The target was a winged helix-turn-helix DNA-binding protein from Bacteroidales, possibly a single domain of it.

Target sequence: MNYNANVGNDVGNDMNDREMQLINLIRKEPKITAKDIANILNLSKRQCERIIADLKNKGMLSRRGTNRTGYWKVEDL

Starting nanobody, numbered sequentially like the target: QVQLQESGGGLVQAGGSLRLTCALSERAASMKLLGWFRQPPGKEREFVASLSTRFGVTHYTDSVKGRFTISRDNAENTLYLQMNSLKTEDTAVYYCAAADSYDMTSVEAMDYWGQGTQVTVSS

All structures and changes in binding were computed, and none was measured.

The first candidate was H59Y, in the binder's CDR2. H59 hydrogen-bonded to the backbone of target I40 and lay against L41 and N42. The predicted effect on binding was an impairment, and the starting sequence remained the working design. The variant could not be placed reliably on the target. Tyrosine carries its polar group farther out than histidine, so it probably could not reproduce the backbone bond.

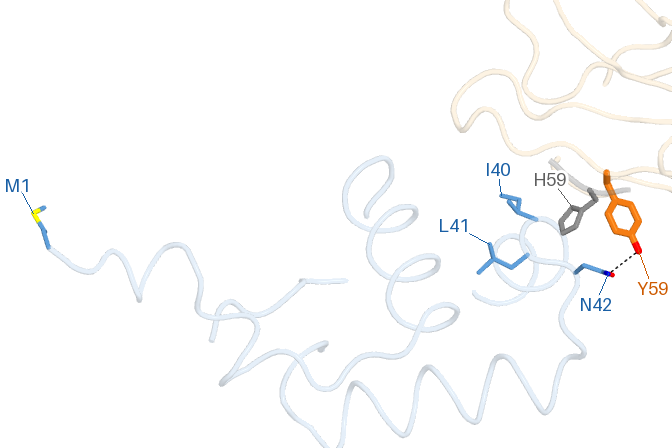
H59Y beside target I40, L41 and N42, with the old side chain in gray, the new one in orange and target residues in blue. Each close-up shows one of several predicted models, with close polar atoms joined by dashes; the text goes by what most predictions agree on, which may be fewer bonds.

H59M exchanged the same histidine, with its bond to target I40, for a flexible, nonpolar chain. This candidate was predicted to rank below the working design and was set aside. It too lacked a dependable binding geometry. Methionine has no side-chain hydrogen-bond donor, and greasy contact alone may be a poor substitute here.

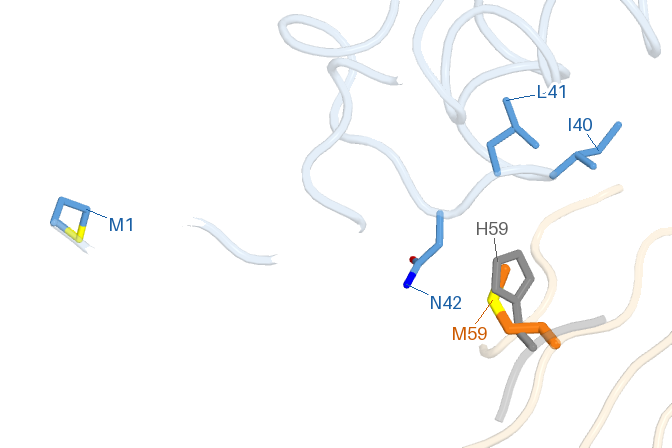
H59M near target I40, L41 and N42.

In CDR3, M104I replaced a methionine that rested on target I40. Modelled binding was essentially unchanged, and methionine stayed. The isoleucine lay against target N42 instead of I40, so one modest contact may simply have been traded for another.

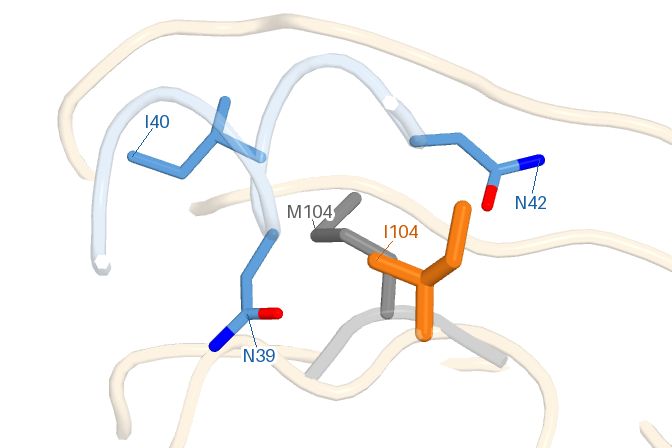
M104I with target N39, I40 and N42.

L33V shortened a CDR1 residue that made no persistent contact with the target. The interaction was predicted to be favoured, and the variant became the working design. Valine made no persistent contact either, so the interface does not explain the gain. An indirect effect on how the binding loops sit is possible.

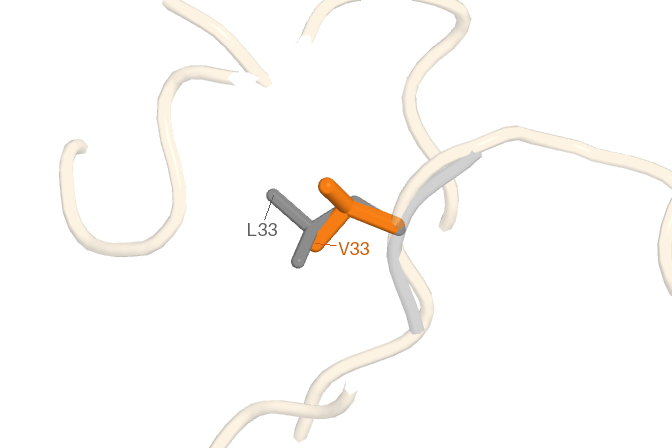
L33V, with no target residue near enough to be drawn.

V57R altered a CDR2 valine that sat against target I40. The computed result was a large impairment, and valine was kept. No trustworthy placement emerged for the variant. A long, charged side chain probably suited this position poorly, since a compact hydrocarbon had been covering a hydrophobic target residue there.

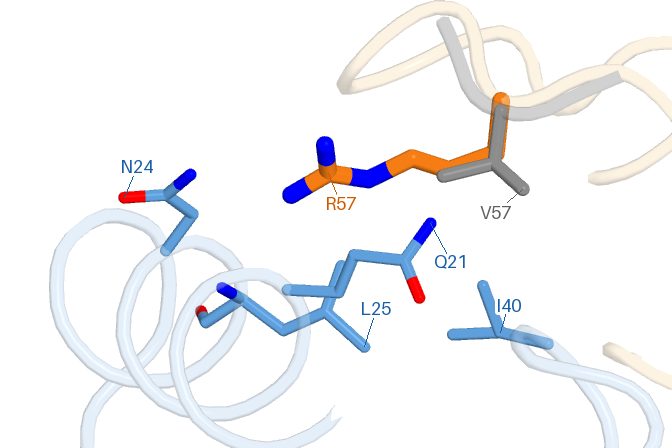
V57R laid onto the earlier design's pose, with target Q21, N24, L25 and I40.

Y102N changed the CDR3 tyrosine that lay across target D36 and I40. With this mutation the binder was predicted to fall below the working design, which stood. Its position on the target became uncertain. Asparagine is small and polar, and presumably could not replace the broad surface that the ring offered to those helical residues.

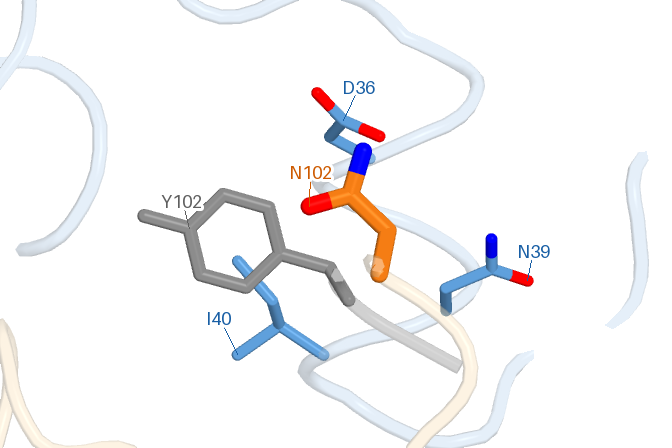
Y102N superimposed on the earlier design's pose, near target D36, N39 and I40.

H59S returned to the histidine that bonded to the target's I40 backbone and touched L41 and N42. Predicted binding weakened, and the mutation was dropped. Serine kept no lasting contact with the target. It can donate a hydrogen bond but was probably too short to reach, which suggested that geometry mattered as well as polarity.

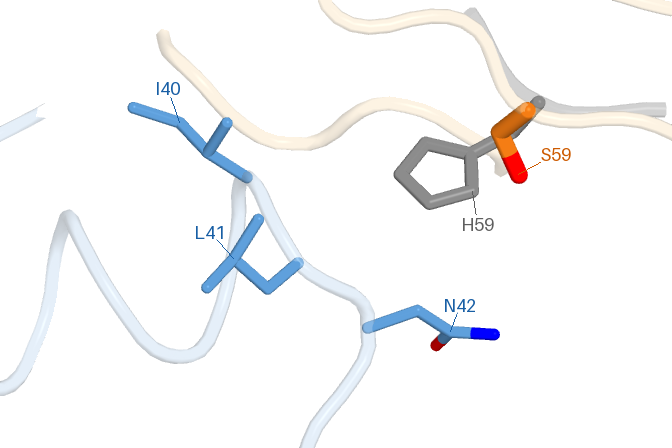
H59S alongside target I40, L41 and N42.

T105L replaced a CDR3 threonine that had no consistent contact with the target. The prediction favoured this variant, and it joined L33V in the working design. Leucine reached target N42, and elsewhere binder F55 gained a backbone hydrogen bond to target K28. The longer side chain may have added a little buried surface and helped settle the binder as a whole.

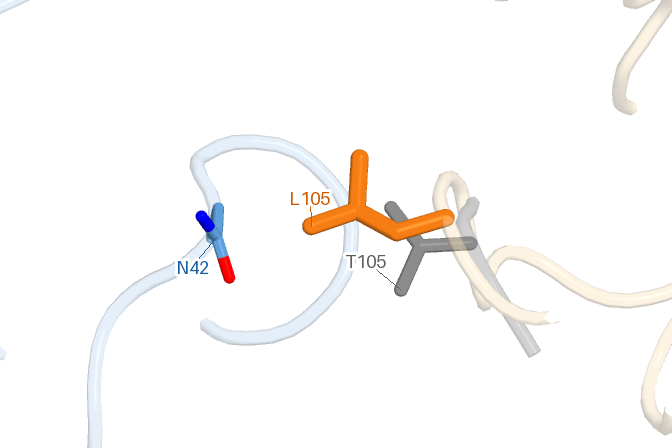
T105L next to target N42.

R54F changed a CDR2 arginine that formed a salt bridge with target E29 and a hydrogen bond to the backbone of K28. The modelled effect was an improvement, and the mutation was carried forward. Both arginine interactions disappeared, and the phenylalanine lay against K28. Lysine has a long hydrocarbon stem that a ring can cover, and this may have been worth more than an exposed salt bridge competing with water.

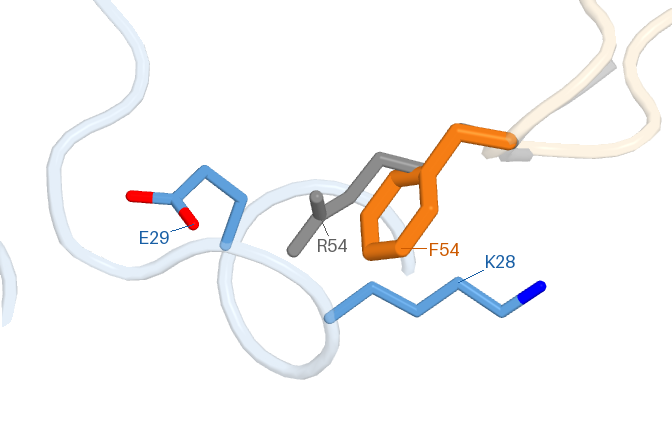
R54F with target K28 and E29.

S52A removed the hydroxyl from a CDR2 serine that only grazed target I40. The candidate was predicted to rank above the working design and took its place. Alanine had no regular contact with the target, so no new interaction accounted for the gain. Losing a polar group near hydrophobic I40 may have helped, as might a subtle change in the loop.

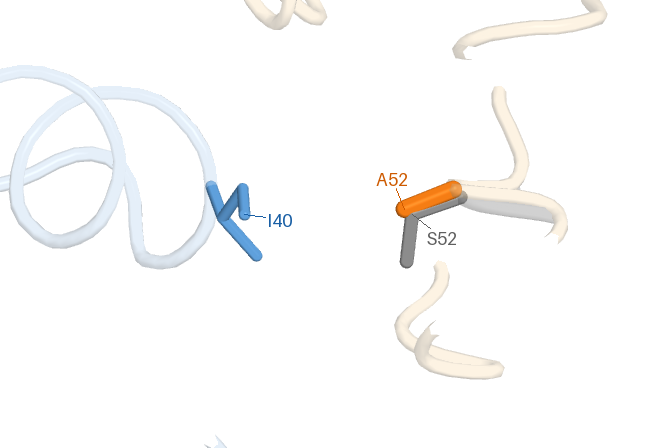
S52A near target I40.

F54L tested the newly introduced phenylalanine, which by then both rested on target K28 and made a backbone hydrogen bond to it. Computed binding was greatly weakened, so phenylalanine remained. Leucine scarcely reached K28, and the bond was absent. Hydrophobicity alone was evidently insufficient, and the reach and flat face of the ring probably mattered.

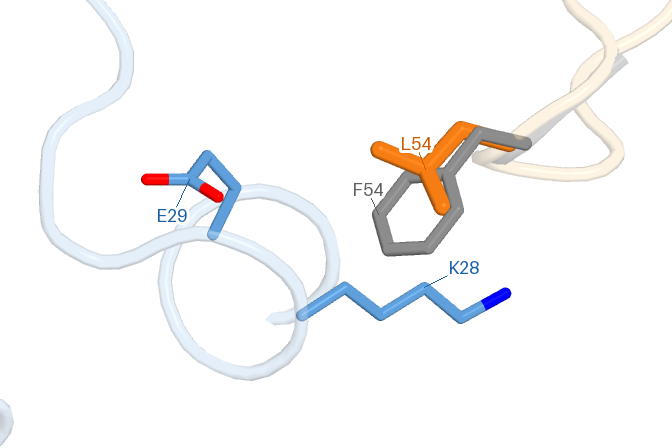
F54L beside target K28 and E29.

M104Y put an aromatic residue in place of the methionine on target I40. The interaction was predicted to be strongly disfavoured, and the variant was discarded. Tyrosine leaned on target N42 and hydrogen-bonded to it, but left I40. Isoleucine had also left I40 with little consequence, so the bulk of the rigid ring was the likelier problem, and the new bond did not compensate.

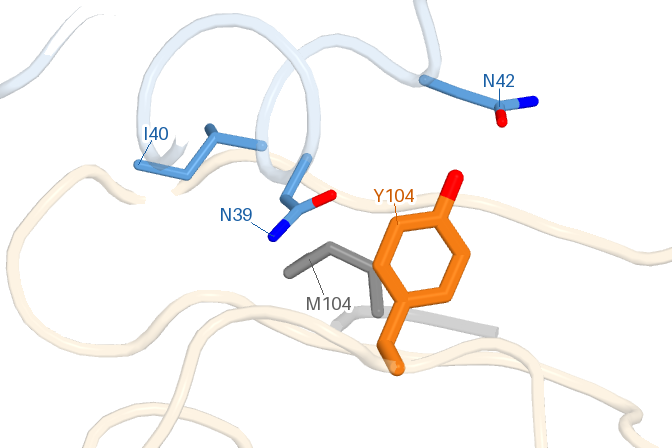
M104Y among target N39, I40 and N42.

F55L altered the CDR2 phenylalanine that nestled among target L25, K28, E29, I32 and I40. The predicted outcome was a severe impairment, and the working design was unchanged. Leucine still touched L25 and K28 and made a backbone hydrogen bond to K28, but lost E29, I32 and I40. Binder F54 also lost its packing against K28. The larger ring appeared to span this largely hydrophobic patch and to support its neighbour.

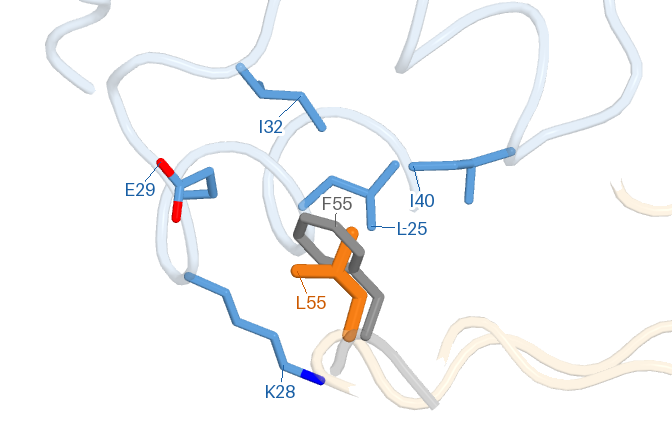
F55L with target L25, K28, E29, I32 and I40.

L105Y replaced the CDR3 leucine, which at this stage only brushed target N42. With tyrosine, the binder was expected to rank below the working design, and leucine was retained. The ring lay against N42 and hydrogen-bonded to it, so the contacts alone do not explain the decline. As at position 104, a bond to this loop asparagine may have been worth less than the cost of accommodating a tyrosine.

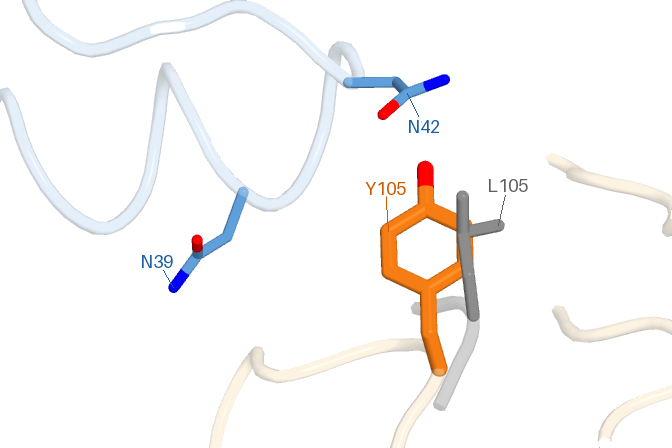
L105Y close to target N39 and N42.

V57S substituted a small polar residue for the valine against target I40. Modelled binding was much weaker, and the mutation was not adopted. Serine made only glancing contact with target L25 and I40. Together with V57R, this suggested that the position needed a compact nonpolar side chain to cover I40.

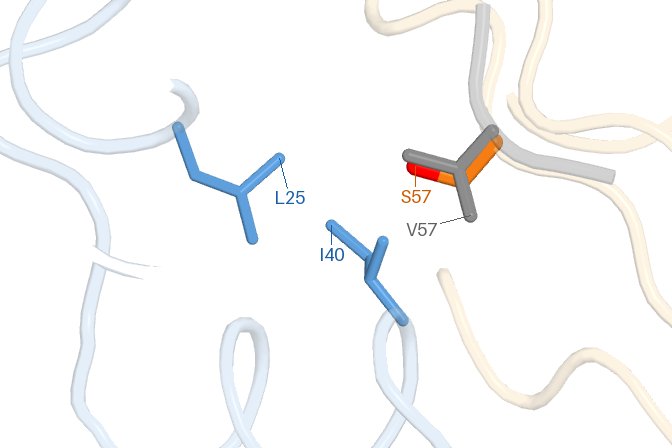
V57S near target L25 and I40.

H59F replaced the histidine that still bonded to the target's I40 backbone and rested on L41. The prediction strongly disfavoured the variant, and histidine stayed. The binder shifted on the target, and the phenylalanine touched N4 and A5 as well as I40, L41 and N42, without the hydrogen bond. Wider contact apparently could not replace a directional bond that helped fix the binder's orientation.

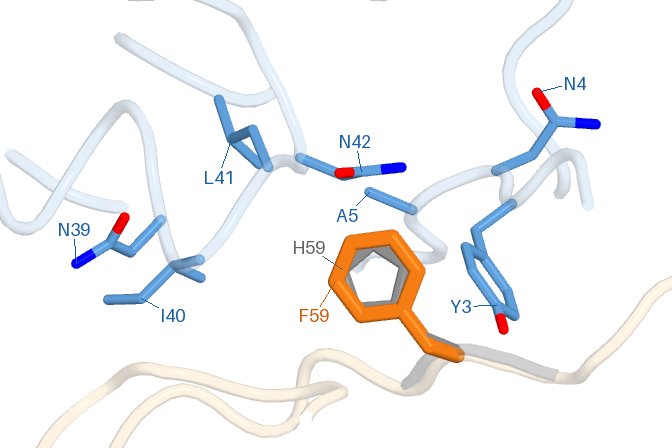
H59F with the old binder laid onto the new pose, showing target residues including N4, A5, I40, L41 and N42.

Y102R placed a positive charge where the tyrosine covered target D36 and I40. The computed effect was a large impairment, and the candidate was rejected. No reliable bound arrangement was found. Although arginine could in principle pair with D36, both substitutions at this position suggested that the ring's packing mattered more than a polar or charged partner.

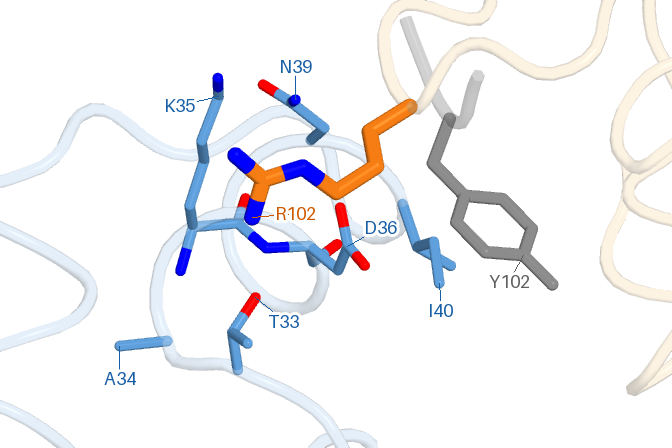
Y102R overlaid on the earlier design's pose, with target residues including K35, D36, N39 and I40.

The best design overall was L33V/S52A/R54F/T105L. It was predicted to bind far better than the starting nanobody, and its interface was modelled with confidence.

Final sequence: QVQLQESGGGLVQAGGSLRLTCALSERAASMKVLGWFRQPPGKEREFVASLATFFGVTHYTDSVKGRFTISRDNAENTLYLQMNSLKTEDTAVYYCAAADSYDMLSVEAMDYWGQGTQVTVSS

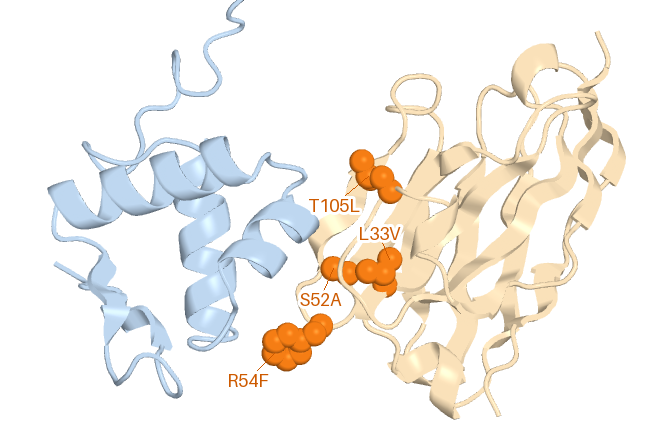
The whole final complex, with the target in pale blue, the binder in pale orange and the side chains that differ from the start as orange spheres.

The predictions favoured a binder that covered target I40 and the neighbouring patch of L25, K28, E29 and I32 with well-fitted, mostly nonpolar side chains. In CDR2, this meant phenylalanine at 54 against K28, phenylalanine at 55 across the patch, a compact valine at 57 on I40, and histidine at 59 to bond to the I40 backbone. In CDR3, it meant the tyrosine ring at 102 over D36 and I40, methionine or isoleucine at 104, and leucine at 105. The smaller valine at 33 and alanine at 52 were also preferred, although neither held a lasting contact with the target.

The predictions argued against shrinking the rings at binder positions 54 and 55 to leucine, putting small polar or charged side chains at 57 or 102, and every tested replacement of H59. They also disfavoured tyrosine at 104 or 105, despite its hydrogen bond to target N42. Apart from the polar anchor at H59, close packing appeared to count for more on this surface than side-chain hydrogen bonds or a salt bridge.